# Fitting a Nanobody to a Nucleotidyltransferase Domain

How do you cover a patch of oily, aromatic side chains when charged groups lie right beside it? Nonpolar surface needs a partner of matching shape, while charges need water or a polar substitute. That was the problem posed by our target, a nucleotidyltransferase domain-containing protein from Chloroflexota.

The target sequence: MSRTVTMSDASRVAYWQQRQVEVKKRNQGLAKQARQDARQIAAFLAKHYGVQKVVLFGSLATGPFTADSDIDLAVAGLPVADFFQAYGELMALSDFIIDLKPLEKVDPHFYQRVMTQGEVIYEAIHSG

The starting nanobody: QVQLQESGGGLVQAGGSLRLSCAASAAVSSFNVVGWYRQAPGKERAAAAAAVSGGITLAADSVKGRFTISRDNAKNTVYLQMNSLKPEDTAVYYCAAIRKAGGYYFYWGQGTQVTVSS

Every structure and every verdict on binding here came from computation, with no experiment behind it. Residues are numbered sequentially along each chain, rather than by an antibody convention.

At the start, CDR1, CDR3 and part of the framework gathered around the target's helical Phe84, while CDR2 reached toward its Asp99, Lys101 and Pro102. Each step made one mutation in the current lead, the best design up to that point.

## The CDR1 and CDR2 contacts

The first step changed the binder's Asn32 to Gln, in CDR1. The asparagine only grazed the target's Tyr87 and Ile97. The variant ranked higher and became the current lead. Glutamine rested against Tyr87, and the binder's Val33 gained contact with target Phe83. The extra methylene probably gave the side chain enough reach to meet the ring.

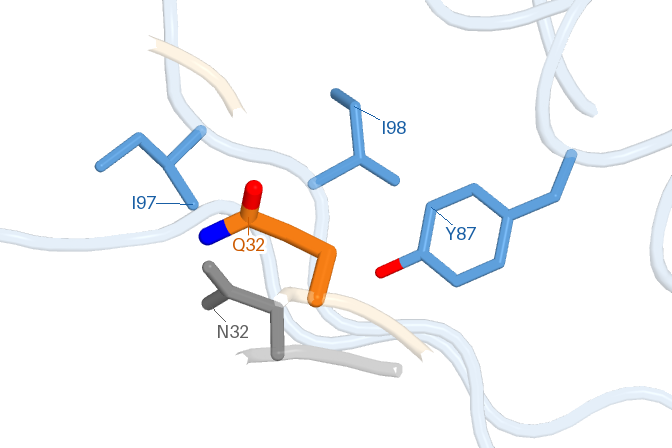
Asn32 to Gln, with the old side chain in gray, the new one in orange, and target Tyr87, Ile97 and Ile98 in blue. These views use one predicted model apiece and draw its polar contacts as dashes; the text goes by what most predictions agree on, which may be fewer bonds.

In CDR2, we next had Ile56 to Trp. Isoleucine lay against the target's Lys101, Pro102, Lys105 and Val106. The mutation was predicted to destabilize the complex greatly and was dropped. No reliable pose emerged, so we can only infer that the indole was too bulky for this surface.

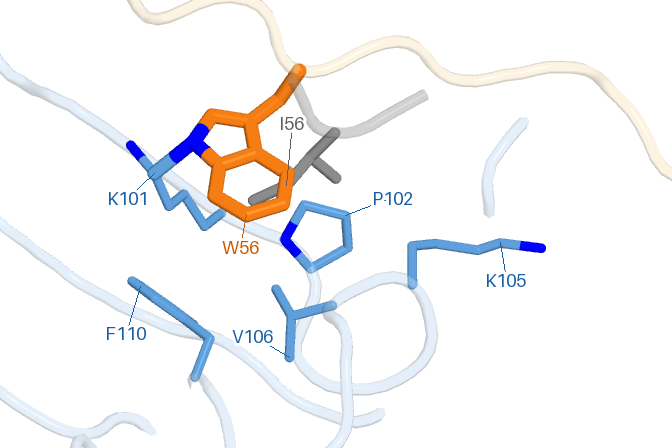
Ile56 to Trp, near target Lys101, Pro102, Lys105 and Val106.

Nearby, the binder's Leu58 went to Pro. Leucine had covered target Val80, Phe83, Pro102 and Lys105. This design ranked far lower, and the lead stood. The model could not place it with confidence. Proline has less reach and no backbone NH, so it may have cost both packing and local structure.

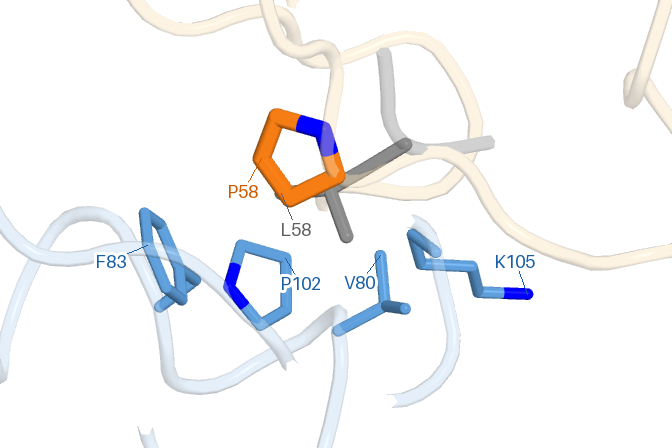
Leu58 to Pro, with target Val80, Phe83, Pro102 and Lys105.

## Around the target's Phe84 and its flanks

In CDR3, Phe106 to Lys replaced a ring that leaned on the target's Phe84. The ranking was essentially unchanged, and the lead kept phenylalanine. Lysine still met Phe84, although the binder's Val33 lost target Phe83 and its Ala50 lost Phe84. Lysine's hydrocarbon stem may have stood in for the ring.

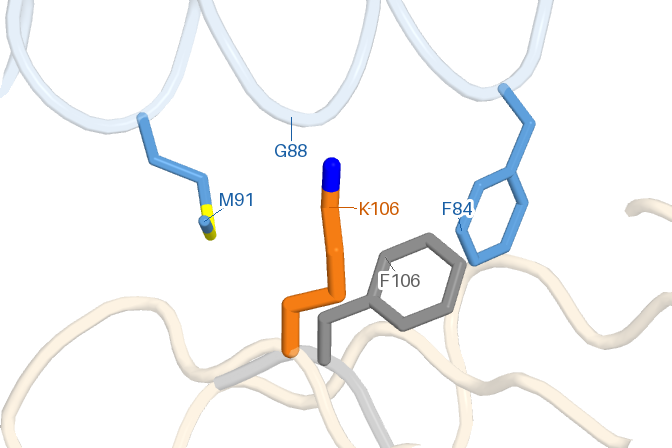
Phe106 to Lys, beside target Phe84, Gly88 and Met91.

What about an isomer, Ile98 to Leu? In the current lead, this CDR3 isoleucine contacted just Phe84 on the target. The swap was predicted to stabilize the complex and was carried forward. Leucine kept Phe84 and added Tyr87, Gly88 and Met91, while the binder's Leu58 let go of target Lys105. Moving the branch one carbon outward probably let it settle over Gly88, where the helix had no side chain in the way.

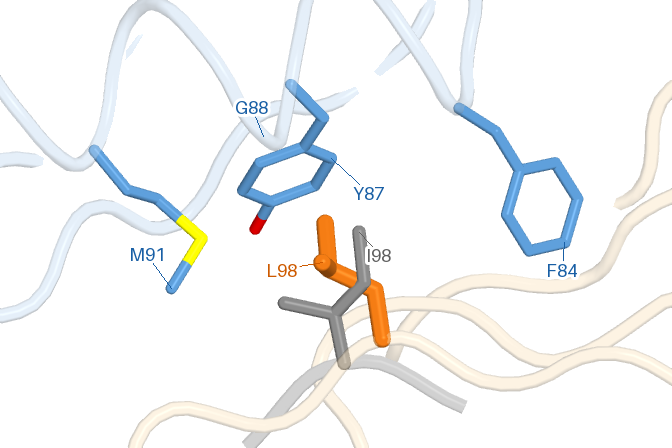
Ile98 to Leu, with target Phe84, Tyr87, Gly88 and Met91.

Then came Gly35 to Arg, in CDR1, where glycine made only faint contact with target Phe84. The variant fell far below the lead and was discarded. It gave no dependable pose, but a long, charged side chain plausibly had no room beside that ring.

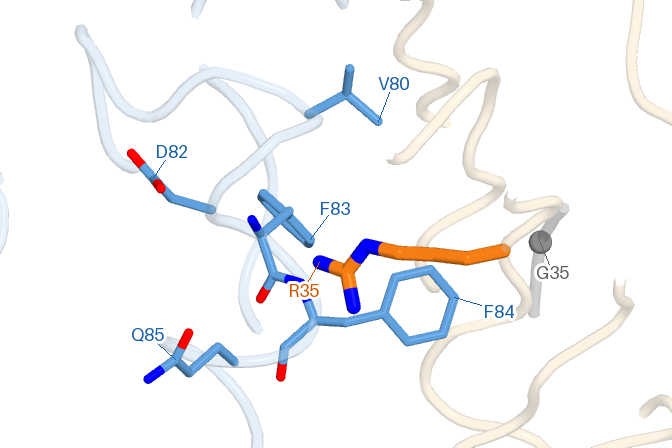
Gly35 to Arg, laid onto the earlier design's pose, near target Val80, Phe83 and Phe84.

Thr57 to Gly removed a CDR2 side chain that merely brushed the target's Lys105. The prediction was a large destabilization, so threonine stayed. Glycine made no consistent contact, and the binder's Ala47 lost target Val80. The contacts explained little of so large a drop; perhaps glycine loosened the backbone between the binder's Ile56 and Leu58.

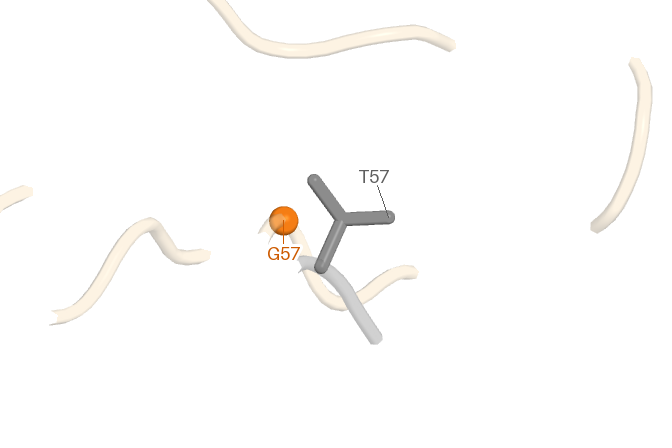
Thr57 to Gly, with no target residue close enough to be drawn.

Val33 to Ala trimmed a CDR1 residue that sat against target Phe84 and Tyr87. This version ranked higher and took over as the lead. Alanine retained both contacts. Elsewhere, the binder's Phe106 gained target Gly88, while its Lys100 lost a hydrogen bond to the backbone of target Asp95. A methyl group may have let the surfaces settle together more comfortably.

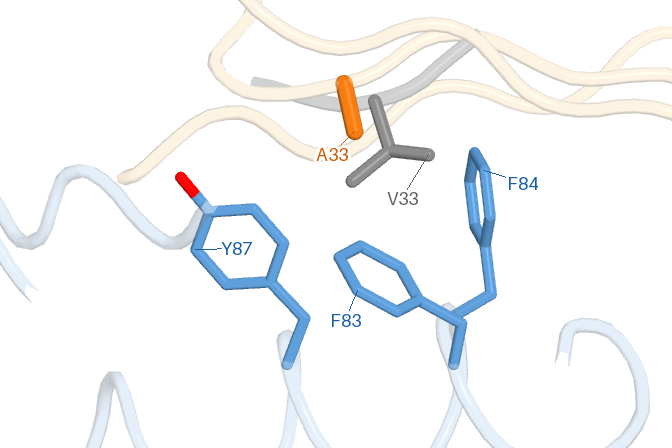
Val33 to Ala, facing target Phe83, Phe84 and Tyr87.

## Between the target's strand and helix

Back in CDR2, the next step was Ile56 to Tyr. Isoleucine still touched target Lys101, Pro102, Lys105 and Val106. Tyrosine ranked far lower and was not kept. It formed a hydrogen bond to target Asp107 but lost Lys105, while the binder's Lys100 picked up target Met91. Together with the tryptophan result, this suggested that a large aromatic fitted poorly here, even with a new hydrogen bond.

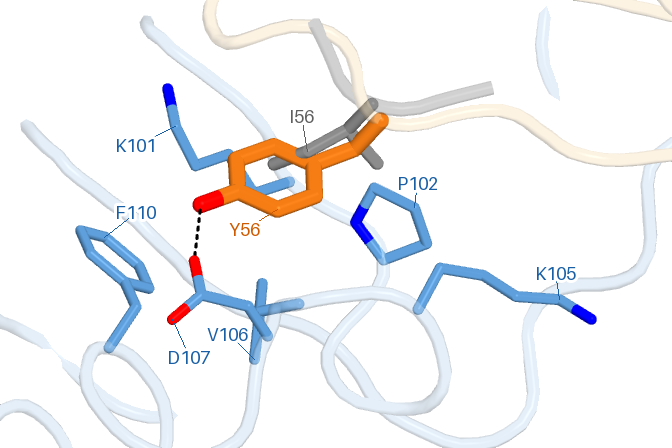
Ile56 to Tyr, among target Lys101, Pro102, Lys105, Val106 and Asp107.

Leu58 to Trp enlarged a binder residue then resting on target Val80, Phe83 and Pro102. It was predicted to destabilize the complex, and leucine remained. Tryptophan held those contacts and added Lys105, and binder Lys100 again reached target Met91. The contacts alone did not explain the drop, though the rigid indole may have fitted less comfortably than leucine.

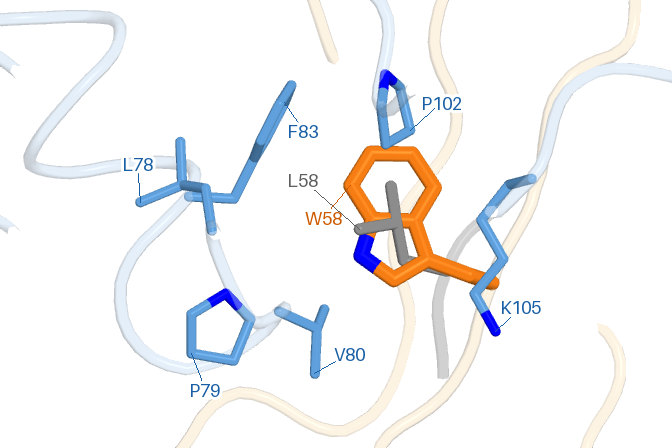
Leu58 to Trp, with target Val80, Phe83, Pro102 and Lys105.

In CDR3, Leu98 to Gly removed the side chain spanning target Phe84, Tyr87, Gly88 and Met91. The design ranked far lower, leaving the lead as it was. Glycine scarcely reached Phe84. Despite some gains elsewhere, the binder's Ala47, Ala50 and Ile56 all lost contacts. The missing leucine probably left a hollow that disturbed the wider interface.

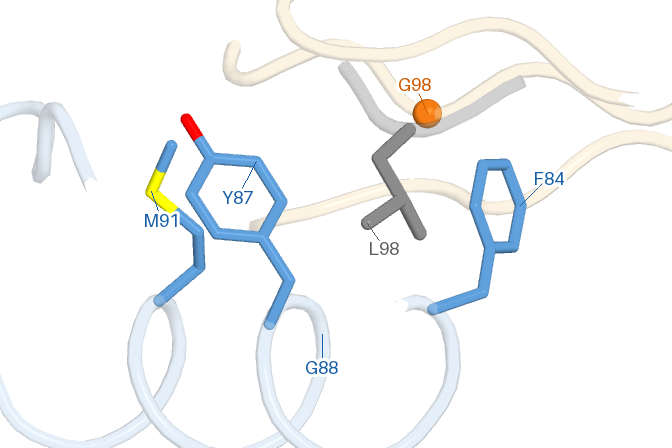
Leu98 to Gly, opposite target Phe84, Tyr87, Gly88 and Met91.

Next was Ser53 to Ile, in CDR2. Serine made hydrogen bonds to the target's Asp99 and Lys101, and its backbone also bonded to Lys101. Isoleucine was predicted to be strongly destabilizing and was set aside. With no trustworthy pose, the cause stayed uncertain, but its bulky branch may have crowded this polar spot.

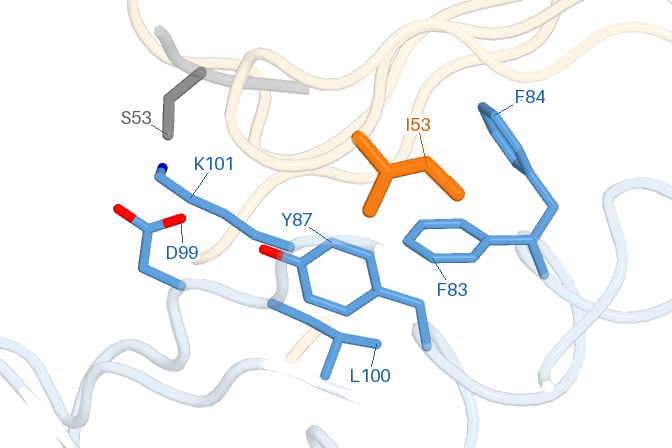
Ser53 to Ile, laid onto the earlier design's pose, near target Tyr87, Asp99 and Lys101.

Gly35 to Asp put an acid where the binder had just skimmed target Phe84. This ranked far below the lead, which kept its glycine. Again the complex could not be modelled reliably. Since both charges had fared badly, the likely trouble was lack of space, or the cost of burying any charge there.

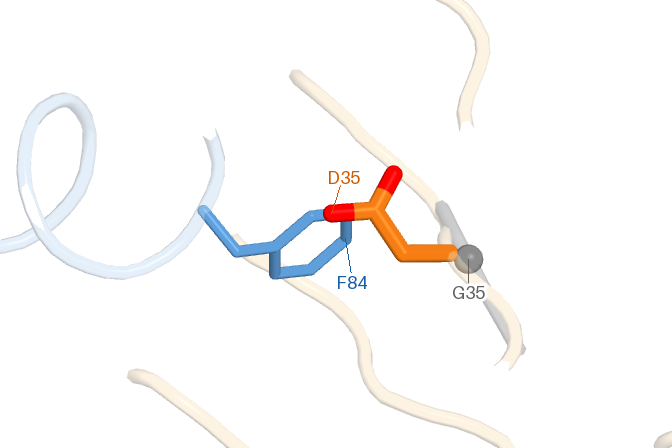
Gly35 to Asp, laid onto the earlier design's pose, beside target Phe84.

## The CDR2 and CDR3 surfaces

Ala59 to Leu extended a CDR2 residue in marginal contact with target Val80. The mutation ranked lower and was left behind. Leucine hardly engaged Val80 either, while binder Leu98 lost target Met91 and binder Phe106 lost Gly88. The binder's Tyr104 did gain target Ala92, but the added bulk seemed to shift CDR3 unfavorably.

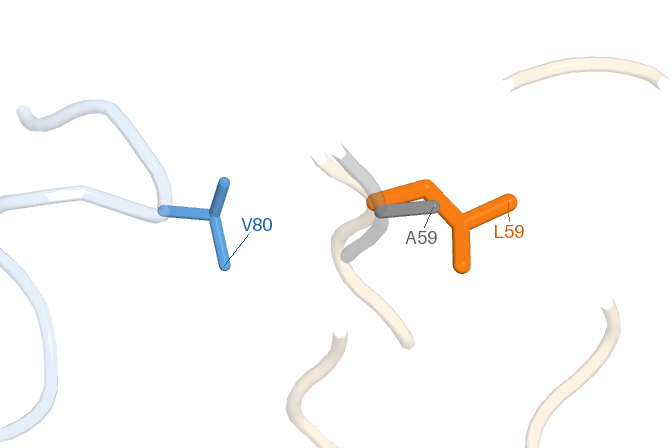
Ala59 to Leu, near target Val80.

With Leu98 to Val, the binder's side chain over target Phe84, Tyr87, Gly88 and Met91 became one carbon smaller. A large destabilization was predicted, so leucine was retained. Valine reached only Phe84 and Tyr87. The binder's Lys100 and Tyr105 picked up Met91 and Gly88, respectively, while its Phe106 lost Gly88. Apparently, neighbors could not replace leucine's reach.

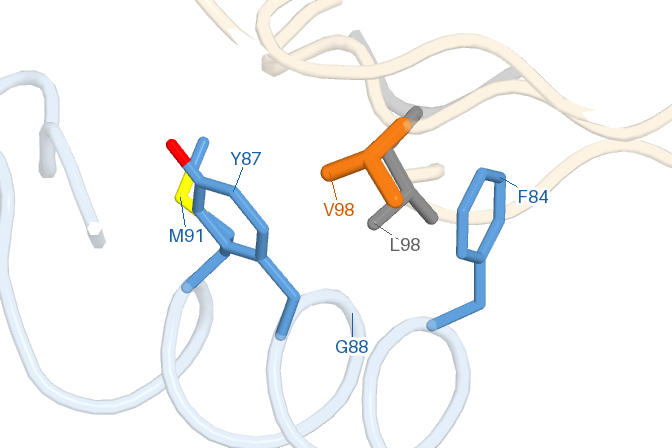
Leu98 to Val, with target Phe84, Tyr87, Gly88 and Met91.

Further along CDR3 came Tyr105 to Pro. Tyrosine lay on the target's Met91 and Ala92. Proline was predicted to stabilize the complex, and it entered the lead. It sat against Gly88 and Met91, and the binder's Lys100 also gained Met91. The compact ring may have nestled closer to the helix while steadying the loop.

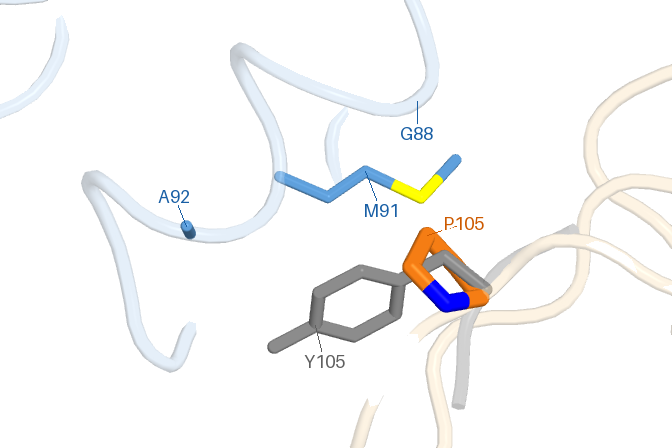
Tyr105 to Pro, beside target Gly88, Met91 and Ala92.

Leu98 to Trp placed an indole where the binder's leucine met target Phe84, Tyr87, Gly88 and Met91. The result ranked far lower and was not adopted. Tryptophan touched Phe84 and Gly88 and hydrogen-bonded to the Phe84 backbone, but gave up Tyr87 and Met91. The binder's Pro105 lost Gly88 and Met91, and its Lys100 lost target Ile97, as though the ring had wedged CDR3 away.

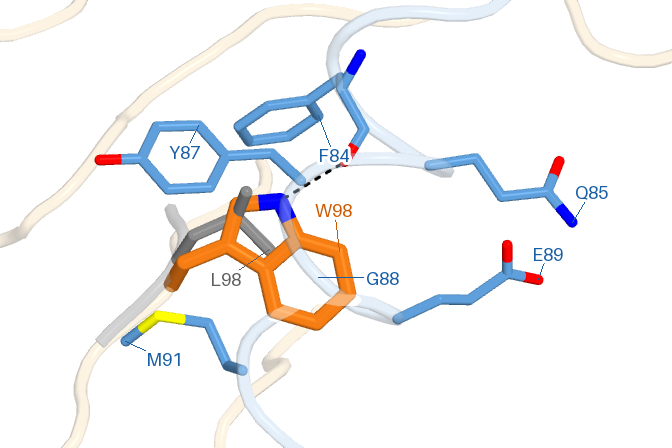
Leu98 to Trp, among target Phe84, Tyr87, Gly88 and Met91.

Ser53 to Pro replaced the CDR2 serine that hydrogen-bonded to target Asp99 and Lys101. The ranking held about level, and serine stayed in the lead. Proline traded those bonds for packing against target Tyr87 and Asp99, while binder Leu58 exchanged target Pro102 for Lys105. The hydrogen bonds therefore seemed replaceable, and isoleucine's problem was more likely its shape.

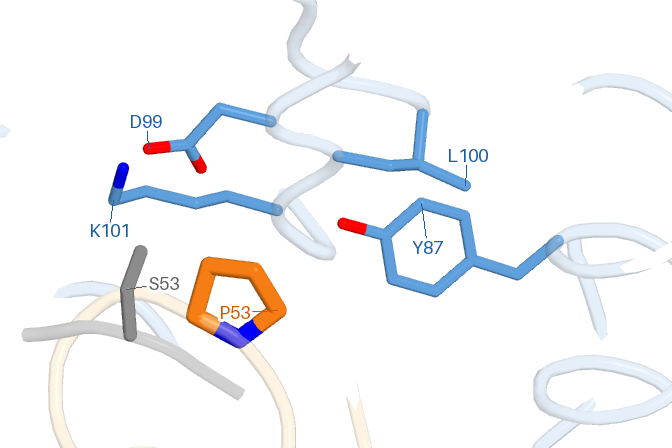
Ser53 to Pro, with target Tyr87, Asp99, Leu100 and Lys101.

## The whole interface

The best design carried Asn32 to Gln, Val33 to Ala, Ile98 to Leu and Tyr105 to Pro. It ranked far higher than the starting nanobody, and its interface was predicted with confidence.

Its sequence: QVQLQESGGGLVQAGGSLRLSCAASAAVSSFQAVGWYRQAPGKERAAAAAAVSGGITLAADSVKGRFTISRDNAKNTVYLQMNSLKPEDTAVYYCAALRKAGGYPFYWGQGTQVTVSS

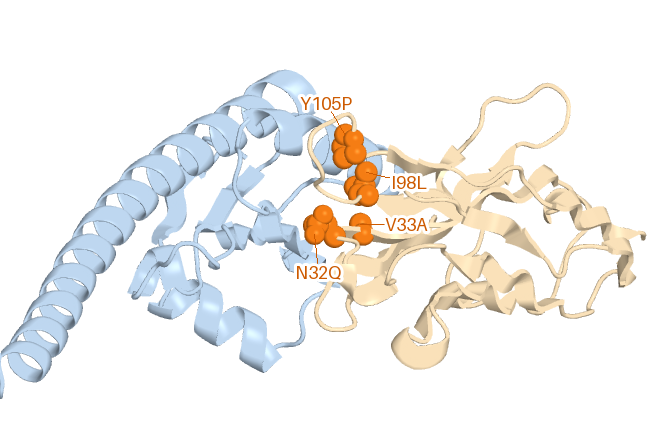
The final complex, with the target in pale blue, the binder in pale orange, and side chains that differ from the start as orange spheres.

So what did this target want? The predictions favored closely fitted nonpolar cover over its Phe84, Tyr87, Gly88 and Met91. On the binder, that meant leucine at 98, where isoleucine ranked lower and glycine, valine and tryptophan far lower. Around it, they preferred a small alanine at 33, the reach of glutamine at 32 and a compact proline at 105. Position 106 accepted either phenylalanine or lysine.

Around the target's Pro102, the predictions favored medium aliphatic side chains, the binder's Ile56 and Leu58, with threonine rather than glycine between them. Binder position 53 suited a compact residue, serine or proline.

The things to avoid in the binder, by these predictions, were charged replacements for Gly35, isoleucine at 53, large aromatics at 56, 58 or 98, proline at 58 and extra bulk at 59. Where the shape seemed to fit poorly, an added contact or hydrogen bond did not rescue the predicted binding.